Side-chain substitutions in a nanobody against FecR

An arginine on one of the target's helices stands out at this site, meeting both the backbone and an acidic side chain of the starting nanobody (VHH). The target is the iron dicitrate transport regulator FecR from Sphingomonadaceae, possibly a single domain of it.

Target sequence: MTDQLPPRVFRRRGRRALRRMTDRQRAIFWAIRLEEISYPELAERHGISADEVQAEFAAALKIFLRTLREPDPSWQRLWPW

Starting nanobody: EVQLVESGGGLVQPGRSLTLSCAASGFTISNEILGWYRQAPGKQRELVAVIDGSVTLYADSVKGRFTISRDNAKNSIYLQMNSLRPEDTALYYCAIHDDEGGGGYPKNYKEYWGQGTQVTVSS

Folding the sequences together gives this model.
Amino acid sequence: MTDQLPPRVFRRRGRRALRRMTDRQRAIFWAIRLEEISYPELAERHGISADEVQAEFAAALKIFLRTLREPDPSWQRLWPW
Amino acid sequence: EVQLVESGGGLVQPGRSLTLSCAASGFTISNEILGWYRQAPGKQRELVAVIDGSVTLYADSVKGRFTISRDNAKNSIYLQMNSLRPEDTALYYCAIHDDEGGGGYPKNYKEYWGQGTQVTVSS
């Protein structure tokens, strides 16, 4: 659980992270994190090996975590509304 | 040579706690993404927790009960497991995600895995 971030910030940065992923990475990330779909099922769906599913998931994880660490743009913090 | 060595597993009763340790050698963990995975017999591997700097992410099944942490001085990561349940029974391993290109989708992507430490939760 990323309890260091307020839920609104987590959701905003999470959406940004998802936009940065490739279509395959996003599908695999979503399937593993939210739908609990197995690696063998994902391998079959995407025509790749289970090791390649793990690699795509790891790449998506990196994008997600690194995007969560990025501060909001400075104009967003300084803007009165 | 990169090595990951897990320790701290054991047999415990439901409701008890364990702390798993993963000592890394052959590289410095401070800039790496590190995580814990588990696999029960006859089941597929699942992500338990991952840490990148100060940002953490948990499987829904362990949120509020497990805490991942990192100690850069000891080049180690930990998993504090509280309120253990029989369904937490599994072989637990730590992993790093080697990012040779700084966050892209490298063709030579590598993950390093430890041998695992067994956690058994049984009355």

All structures and outcomes here come from prediction, not measurement. Numbering runs sequentially along each chain rather than by an antibody scheme, and that arginine is target R66. Residues belong to the binder unless marked as the target's. Each mutant is built from and compared with the reference, the best design so far.

1. Problem: With H97D, does the binder hold the target any differently? Solution: Yes, it is predicted to lose hold. H97 in CDR3 rests against target A58, whereas the mutant cannot be placed reliably. A likely reason is that aspartate gives up water poorly beside a small nonpolar side chain.

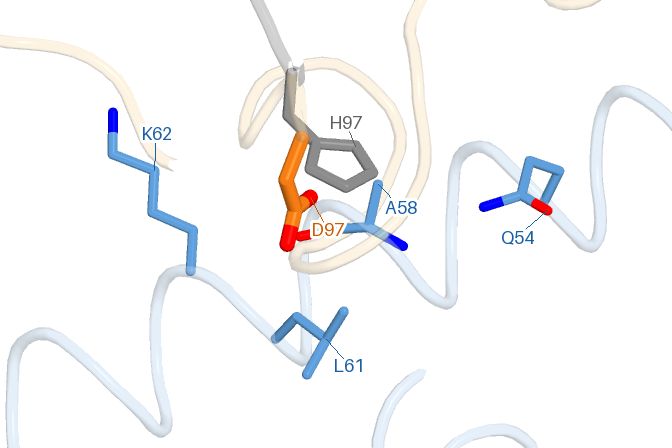
H97D laid onto the reference pose near target Q54, A58, L61 and K62, with the old side chain gray, the new one orange and target residues blue. The close-ups each come from a single predicted structure, whose polar contacts are dashed; the discussion ignores those that don't recur across predictions.

2. Problem: After T56I, how well does the binder bind? Solution: About as well as before, by prediction, so the reference stays. T56 in CDR2 hydrogen-bonds to the backbone of target M1 and T2. Isoleucine lacks the hydroxyl and keeps only the backbone bond to target T2. Y37 also loses target Q54, and H97 loses target A58. The hydroxyl appears dispensable.

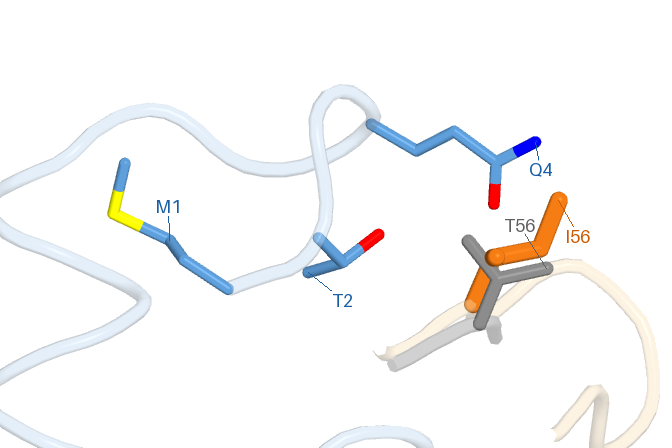
T56I beside target M1, T2 and Q4.

3. Problem: Does the S54Y and L57I mutant bind better or worse than the reference? Solution: Worse; predicted binding drops. In CDR2, the S54 backbone bonds to target Q4, and L57 lies against target R33 and F64. The mutant has no dependable placement. Either tyrosine's bulk or isoleucine's branch near the backbone could spoil the fit.

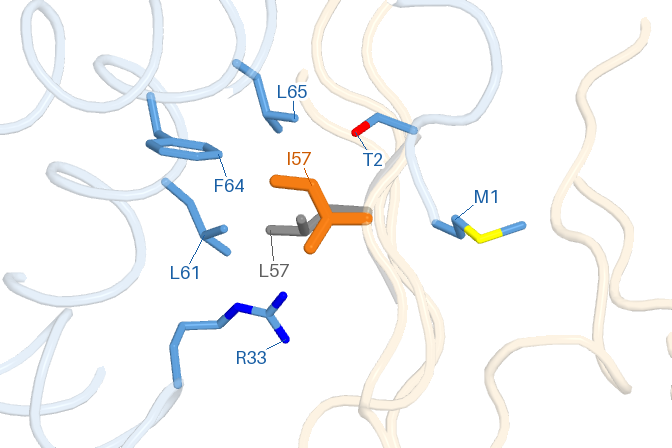
L57I laid onto the reference pose near target R33, L61, F64 and L65.

4. Problem: Do D52E and Y109F leave binding unchanged? Solution: No, computed binding goes down. D52 forms salt bridges with target R66 and R69, while Y109 touches target A55 and A58. The mutant's contacts are uncertain. Glutamate may carry the charge too far out, but the loss of tyrosine's hydroxyl could also matter.

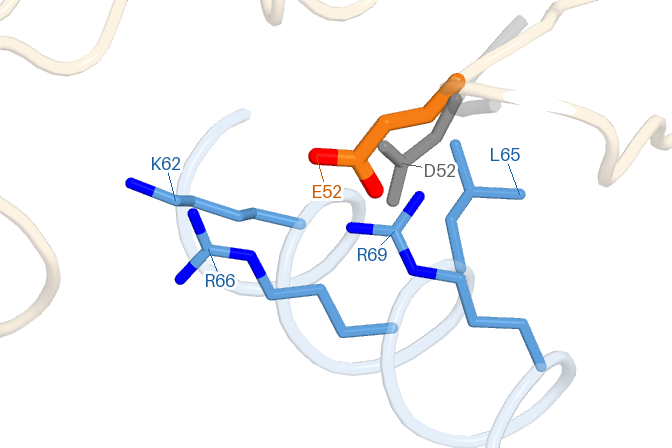
D52E beside target K62, L65, R66 and R69.

5. Problem: If we swap in D52F, does the hold change? Solution: Yes, the modelled hold weakens. D52 lies against target L65 while pairing with both arginines, and no convincing complex emerges with phenylalanine. A ring might suit the leucine, but it is bulky and cannot form salt bridges, which suggests a need for a compact acid.

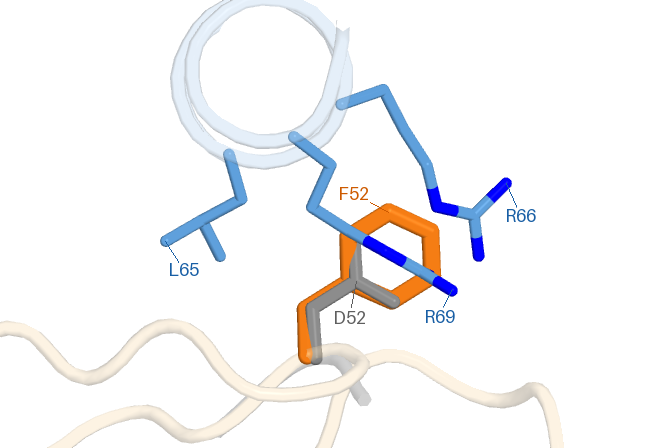
D52F laid onto the reference pose near target L65, R66 and R69.

6. Problem: How well does the binder bind after L57N? Solution: Probably less well, according to the prediction. Leucine covers target R33 and F64, while the asparagine mutant's position is unresolved. The two side chains are similar in size, so the likely cost is putting a polar amide against the target's aromatic ring.

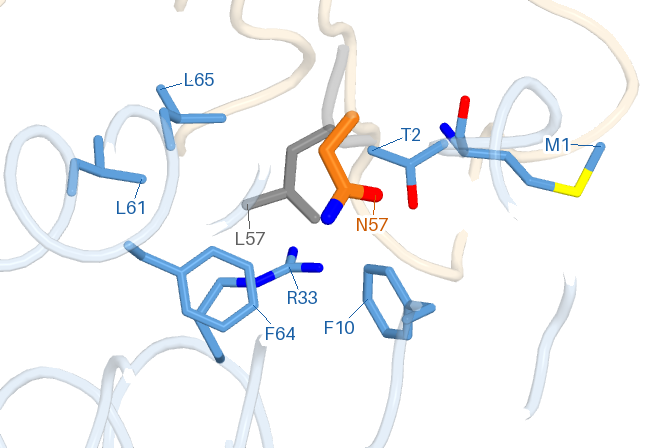
L57N laid onto the reference pose near target F10, R33, L61, F64 and L65.

7. Problem: Is binding better or worse with G53Q and Y105E? Solution: Worse; it is expected to drop. G53 only grazes target R69, and Y105 only grazes target Q25 and A59. The mutant cannot be positioned with confidence, and such light contacts do not explain the loss. A change in loop shape is one possibility.

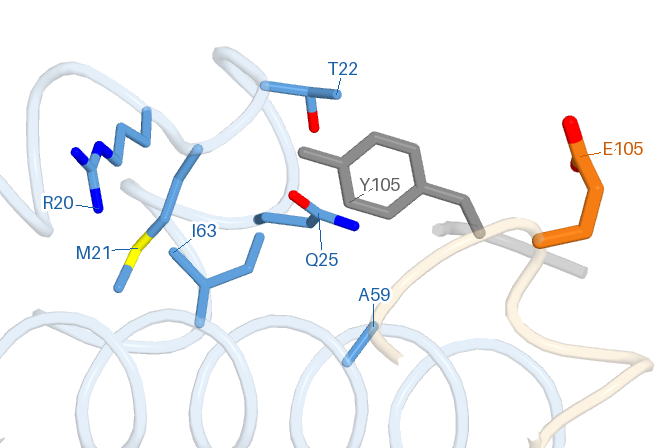
Y105E with target R20, Q25, A59 and I63.

8. Problem: Do V55I and E111I leave binding unchanged? Solution: No, predicted binding goes up, and this mutant becomes the reference. I55 keeps valine's contacts with target L68 and R69, using one more carbon. I111 settles against target Q54 and A58, which glutamate hardly reaches. Y109 gains target A59, although Y37, R45 and W113 lose their contacts with target Q54. Extra nonpolar packing plausibly outweighs those losses, but neither substitution can take the credit alone.

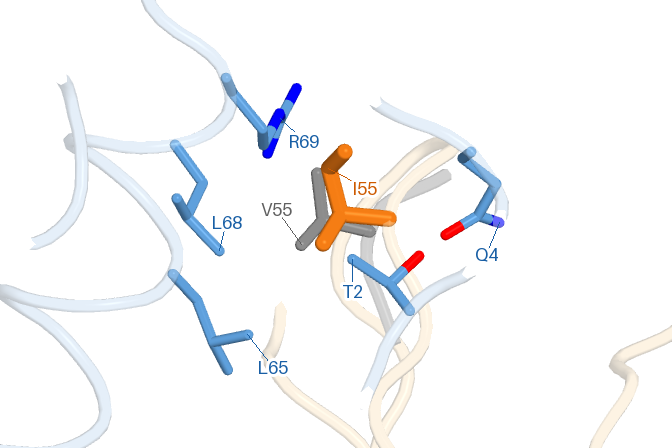
V55I beside target L65, L68 and R69.

9. Problem: With L34M and P106F, does the binder hold on any differently? Solution: Yes, it is predicted to lose hold. L34 has no consistent target contact, while P106 sits against target E56. The mutant yields no trustworthy arrangement. Phenylalanine might crowd the target or reshape CDR3, or methionine might disturb the nanobody's own packing.

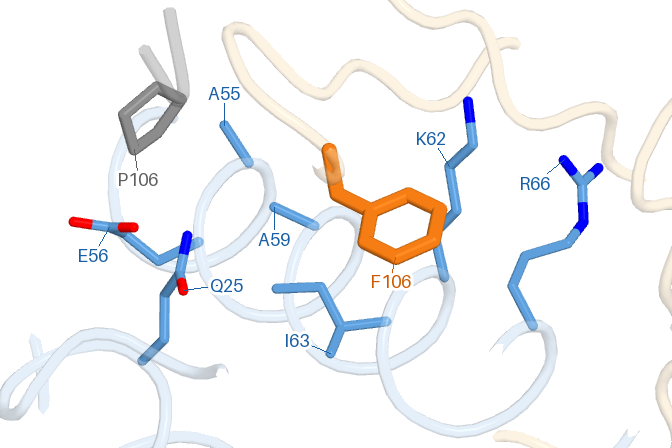
P106F laid onto the reference pose near target A55, E56 and A59.

10. Problem: After D52E and K107D, how well does the binder bind? Solution: Far less well, by prediction. D52 touches target L65 and bridges target R66 and R69, whereas K107 has no steady partner on the target. The mutant's geometry is uncertain. A second loss involving glutamate hints that length matters at position 52, though the charge reversal in CDR3 may contribute.

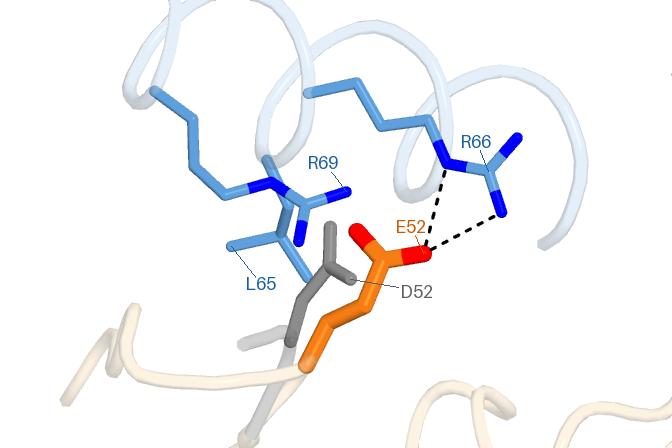
D52E beside target L65, R66 and R69.

11. Problem: Does the I55V and Y109W mutant bind better or worse than the reference? Solution: Worse; computed binding drops. Valine still meets target L68 and R69. Tryptophan extends tyrosine's contact with target A59 to target A58 and K62, and L57 gains target R33. These broader contacts do not explain the loss, which may reflect a looser fit at position 55 or an awkwardly large ring.

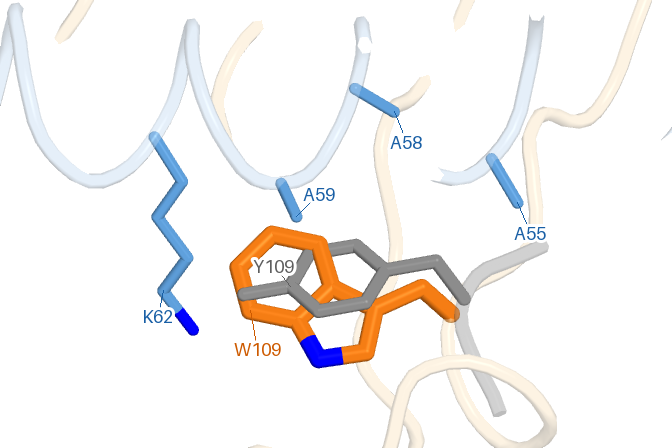
Y109W beside target A55, A58, A59 and K62.

12. Problem: Do H97L and K107F leave binding unchanged? Solution: No, modelled binding falls sharply. In this reference, H97 only brushes target A58 and L61, and K107 makes no lasting contact. The mutant cannot be placed reliably, so the contacts say little. Histidine may help shape CDR3, but the two substitutions cannot be separated here.

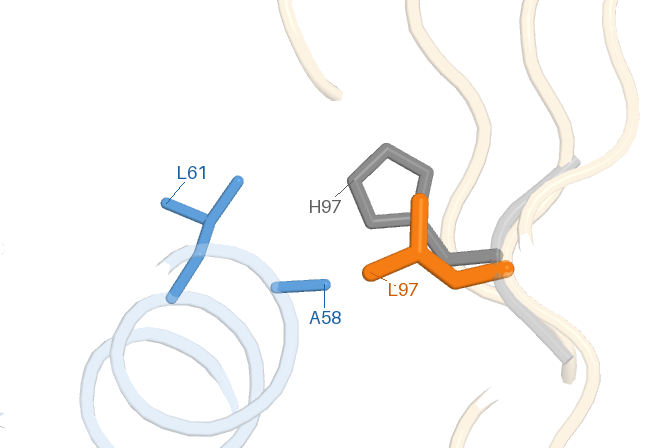
H97L beside target A58 and L61.

13. Problem: If we swap in I55Q, does the hold change? Solution: Yes, the predicted hold is far weaker. I55 nestles against target L68 and R69, and glutamine leaves the complex poorly defined. Leucine and the carbon stem of arginine offer a greasy surface, which probably suits valine or isoleucine much better than a flexible amide.

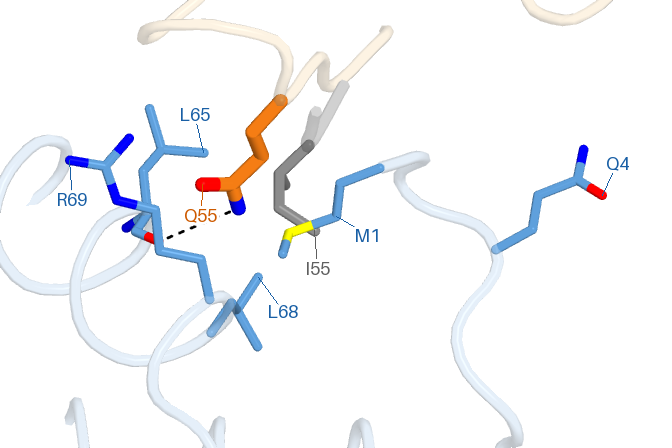
I55Q beside target L65, L68 and R69.

14. Problem: How well does the binder bind after H97W? Solution: Far less well, according to the prediction. Histidine lightly touches target A58 and L61, and the tryptophan mutant finds no clear placement. Aspartate and leucine also appear in losing mutants, so bulk alone is an unlikely explanation. Histidine's particular mix of shape and polarity may be what fits.

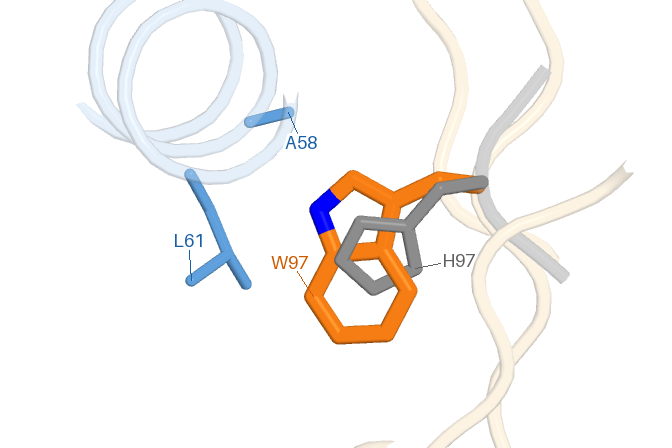
H97W beside target A58 and L61.

15. Problem: Is binding better or worse with I33V? Solution: Better; predicted binding improves, and V33 joins the reference. In CDR1, I33 contacts target K62, L65 and R66, while valine keeps only target K62. Elsewhere, Q44 gains a bond to the backbone of target Y39, W113 regains target Q54, and L57 trades target L65 for target R33. Removing one carbon may let the whole nanobody seat more comfortably.

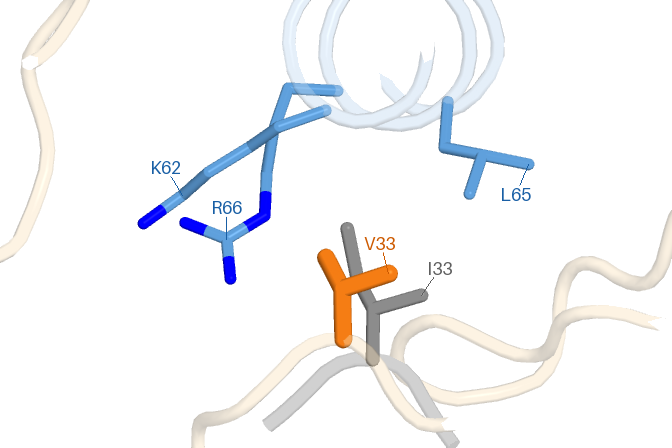
I33V beside target K62, L65 and R66.

16. Problem: Do S54M and Y109D leave binding unchanged? Solution: No, computed binding goes down. M54 preserves the backbone bond to target Q4. D109 exchanges tyrosine's packing against target A58, A59 and K62 for a salt bridge to that lysine. Q44, T56 and L57 gain contacts with target Y39, Q4 and M1, respectively. The salt bridge may be poor compensation for the ring, although methionine could share the blame.

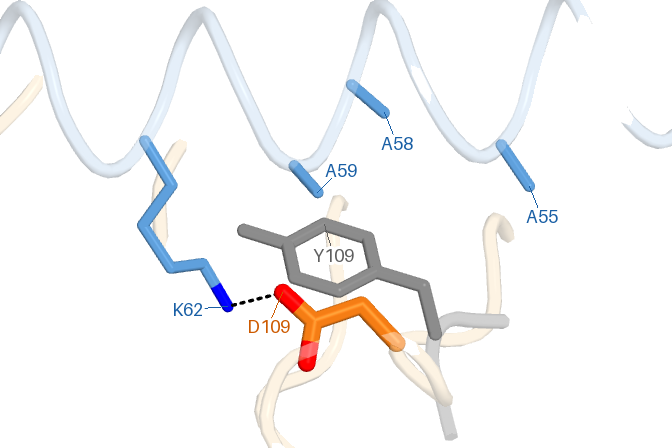
Y109D beside target A55, A58, A59 and K62.

17. Problem: With Y105G and P106A, does the binder hold on any differently? Solution: Yes, it is predicted to hold on better, and both substitutions enter the reference. Beforehand, Y105 hydrogen-bonds to target R20 and leans on target R20 and I63, while P106 has no steady contact. Glycine gives up tyrosine's contacts, but A106 reaches target A55 and E56. Y37 and R45 regain bonds to target Q54, V33 gains target L65, and D99 loses its packing against target K62. Together, the smaller residues may let CDR3 lie closer to the helix.

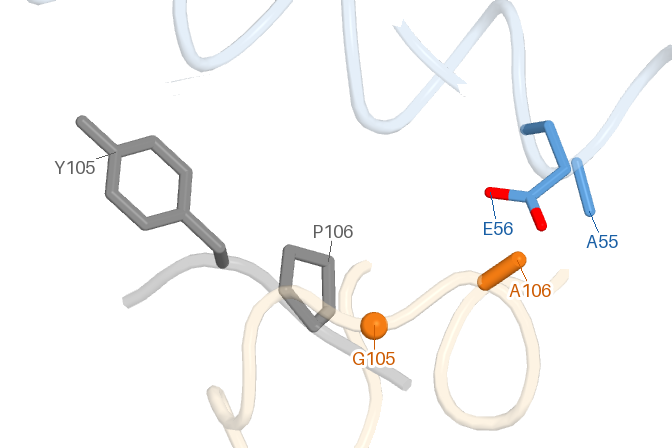
P106A and Y105G near target A55 and E56, with the old binder laid onto the new pose.

18. Problem: After D98H, how well does the binder bind? Solution: Probably better, by prediction, and H98 is kept. Neither residue touches the target consistently. V33 loses target L65, and T56 loses its backbone bond to target T2, so the contacts do not explain the gain. An indirect effect on the charge or shape of CDR3 is possible.

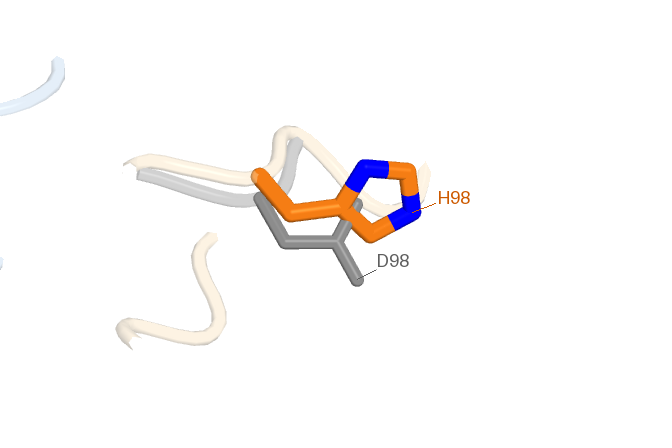
D98H, with no target residue close enough to be drawn.

The best design overall carries I33V, V55I, D98H, Y105G, P106A and E111I. It is predicted to bind far better than the start, with moderate confidence in its modelled interface.

Final nanobody: EVQLVESGGGLVQPGRSLTLSCAASGFTISNEVLGWYRQAPGKQRELVAVIDGSITLYADSVKGRFTISRDNAKNSIYLQMNSLRPEDTALYYCAIHHDEGGGGGAKNYKIYWGQGTQVTVSS

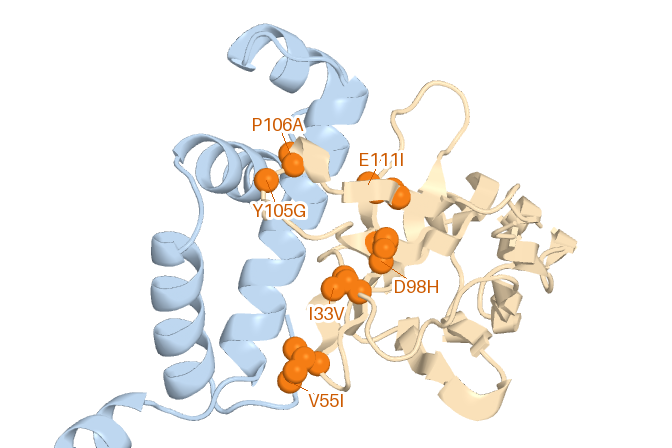
The final complex, with the target pale blue, the binder pale orange and side chains that differ from the start as orange spheres.

The predictions favor a binder that follows the target's helical face from Q54 to R69. In CDR2, they favor a short acid at position 52 for target R66 and R69, a branched nonpolar residue at 55 for target L68 and R69, and leucine at 57 for target F64. In CDR1, compact V33 suits target K62, which also pairs with D99.

In CDR3, the favored design has histidines at 97 and 98, small residues at 105 and 106, tyrosine at 109 over target A58, A59 and K62, and isoleucine at 111 against target Q54 and A58. The evidence at 105, 106, 109 and 111 comes only from paired substitutions. Framework residues complete the interface, with Y37, R45 and W113 around target Q54, and L47 against target F57 and L61.

The predictions argue against replacing D52 or H97, placing polar amides at 55 or 57, and adding bulk merely to reach more of the target.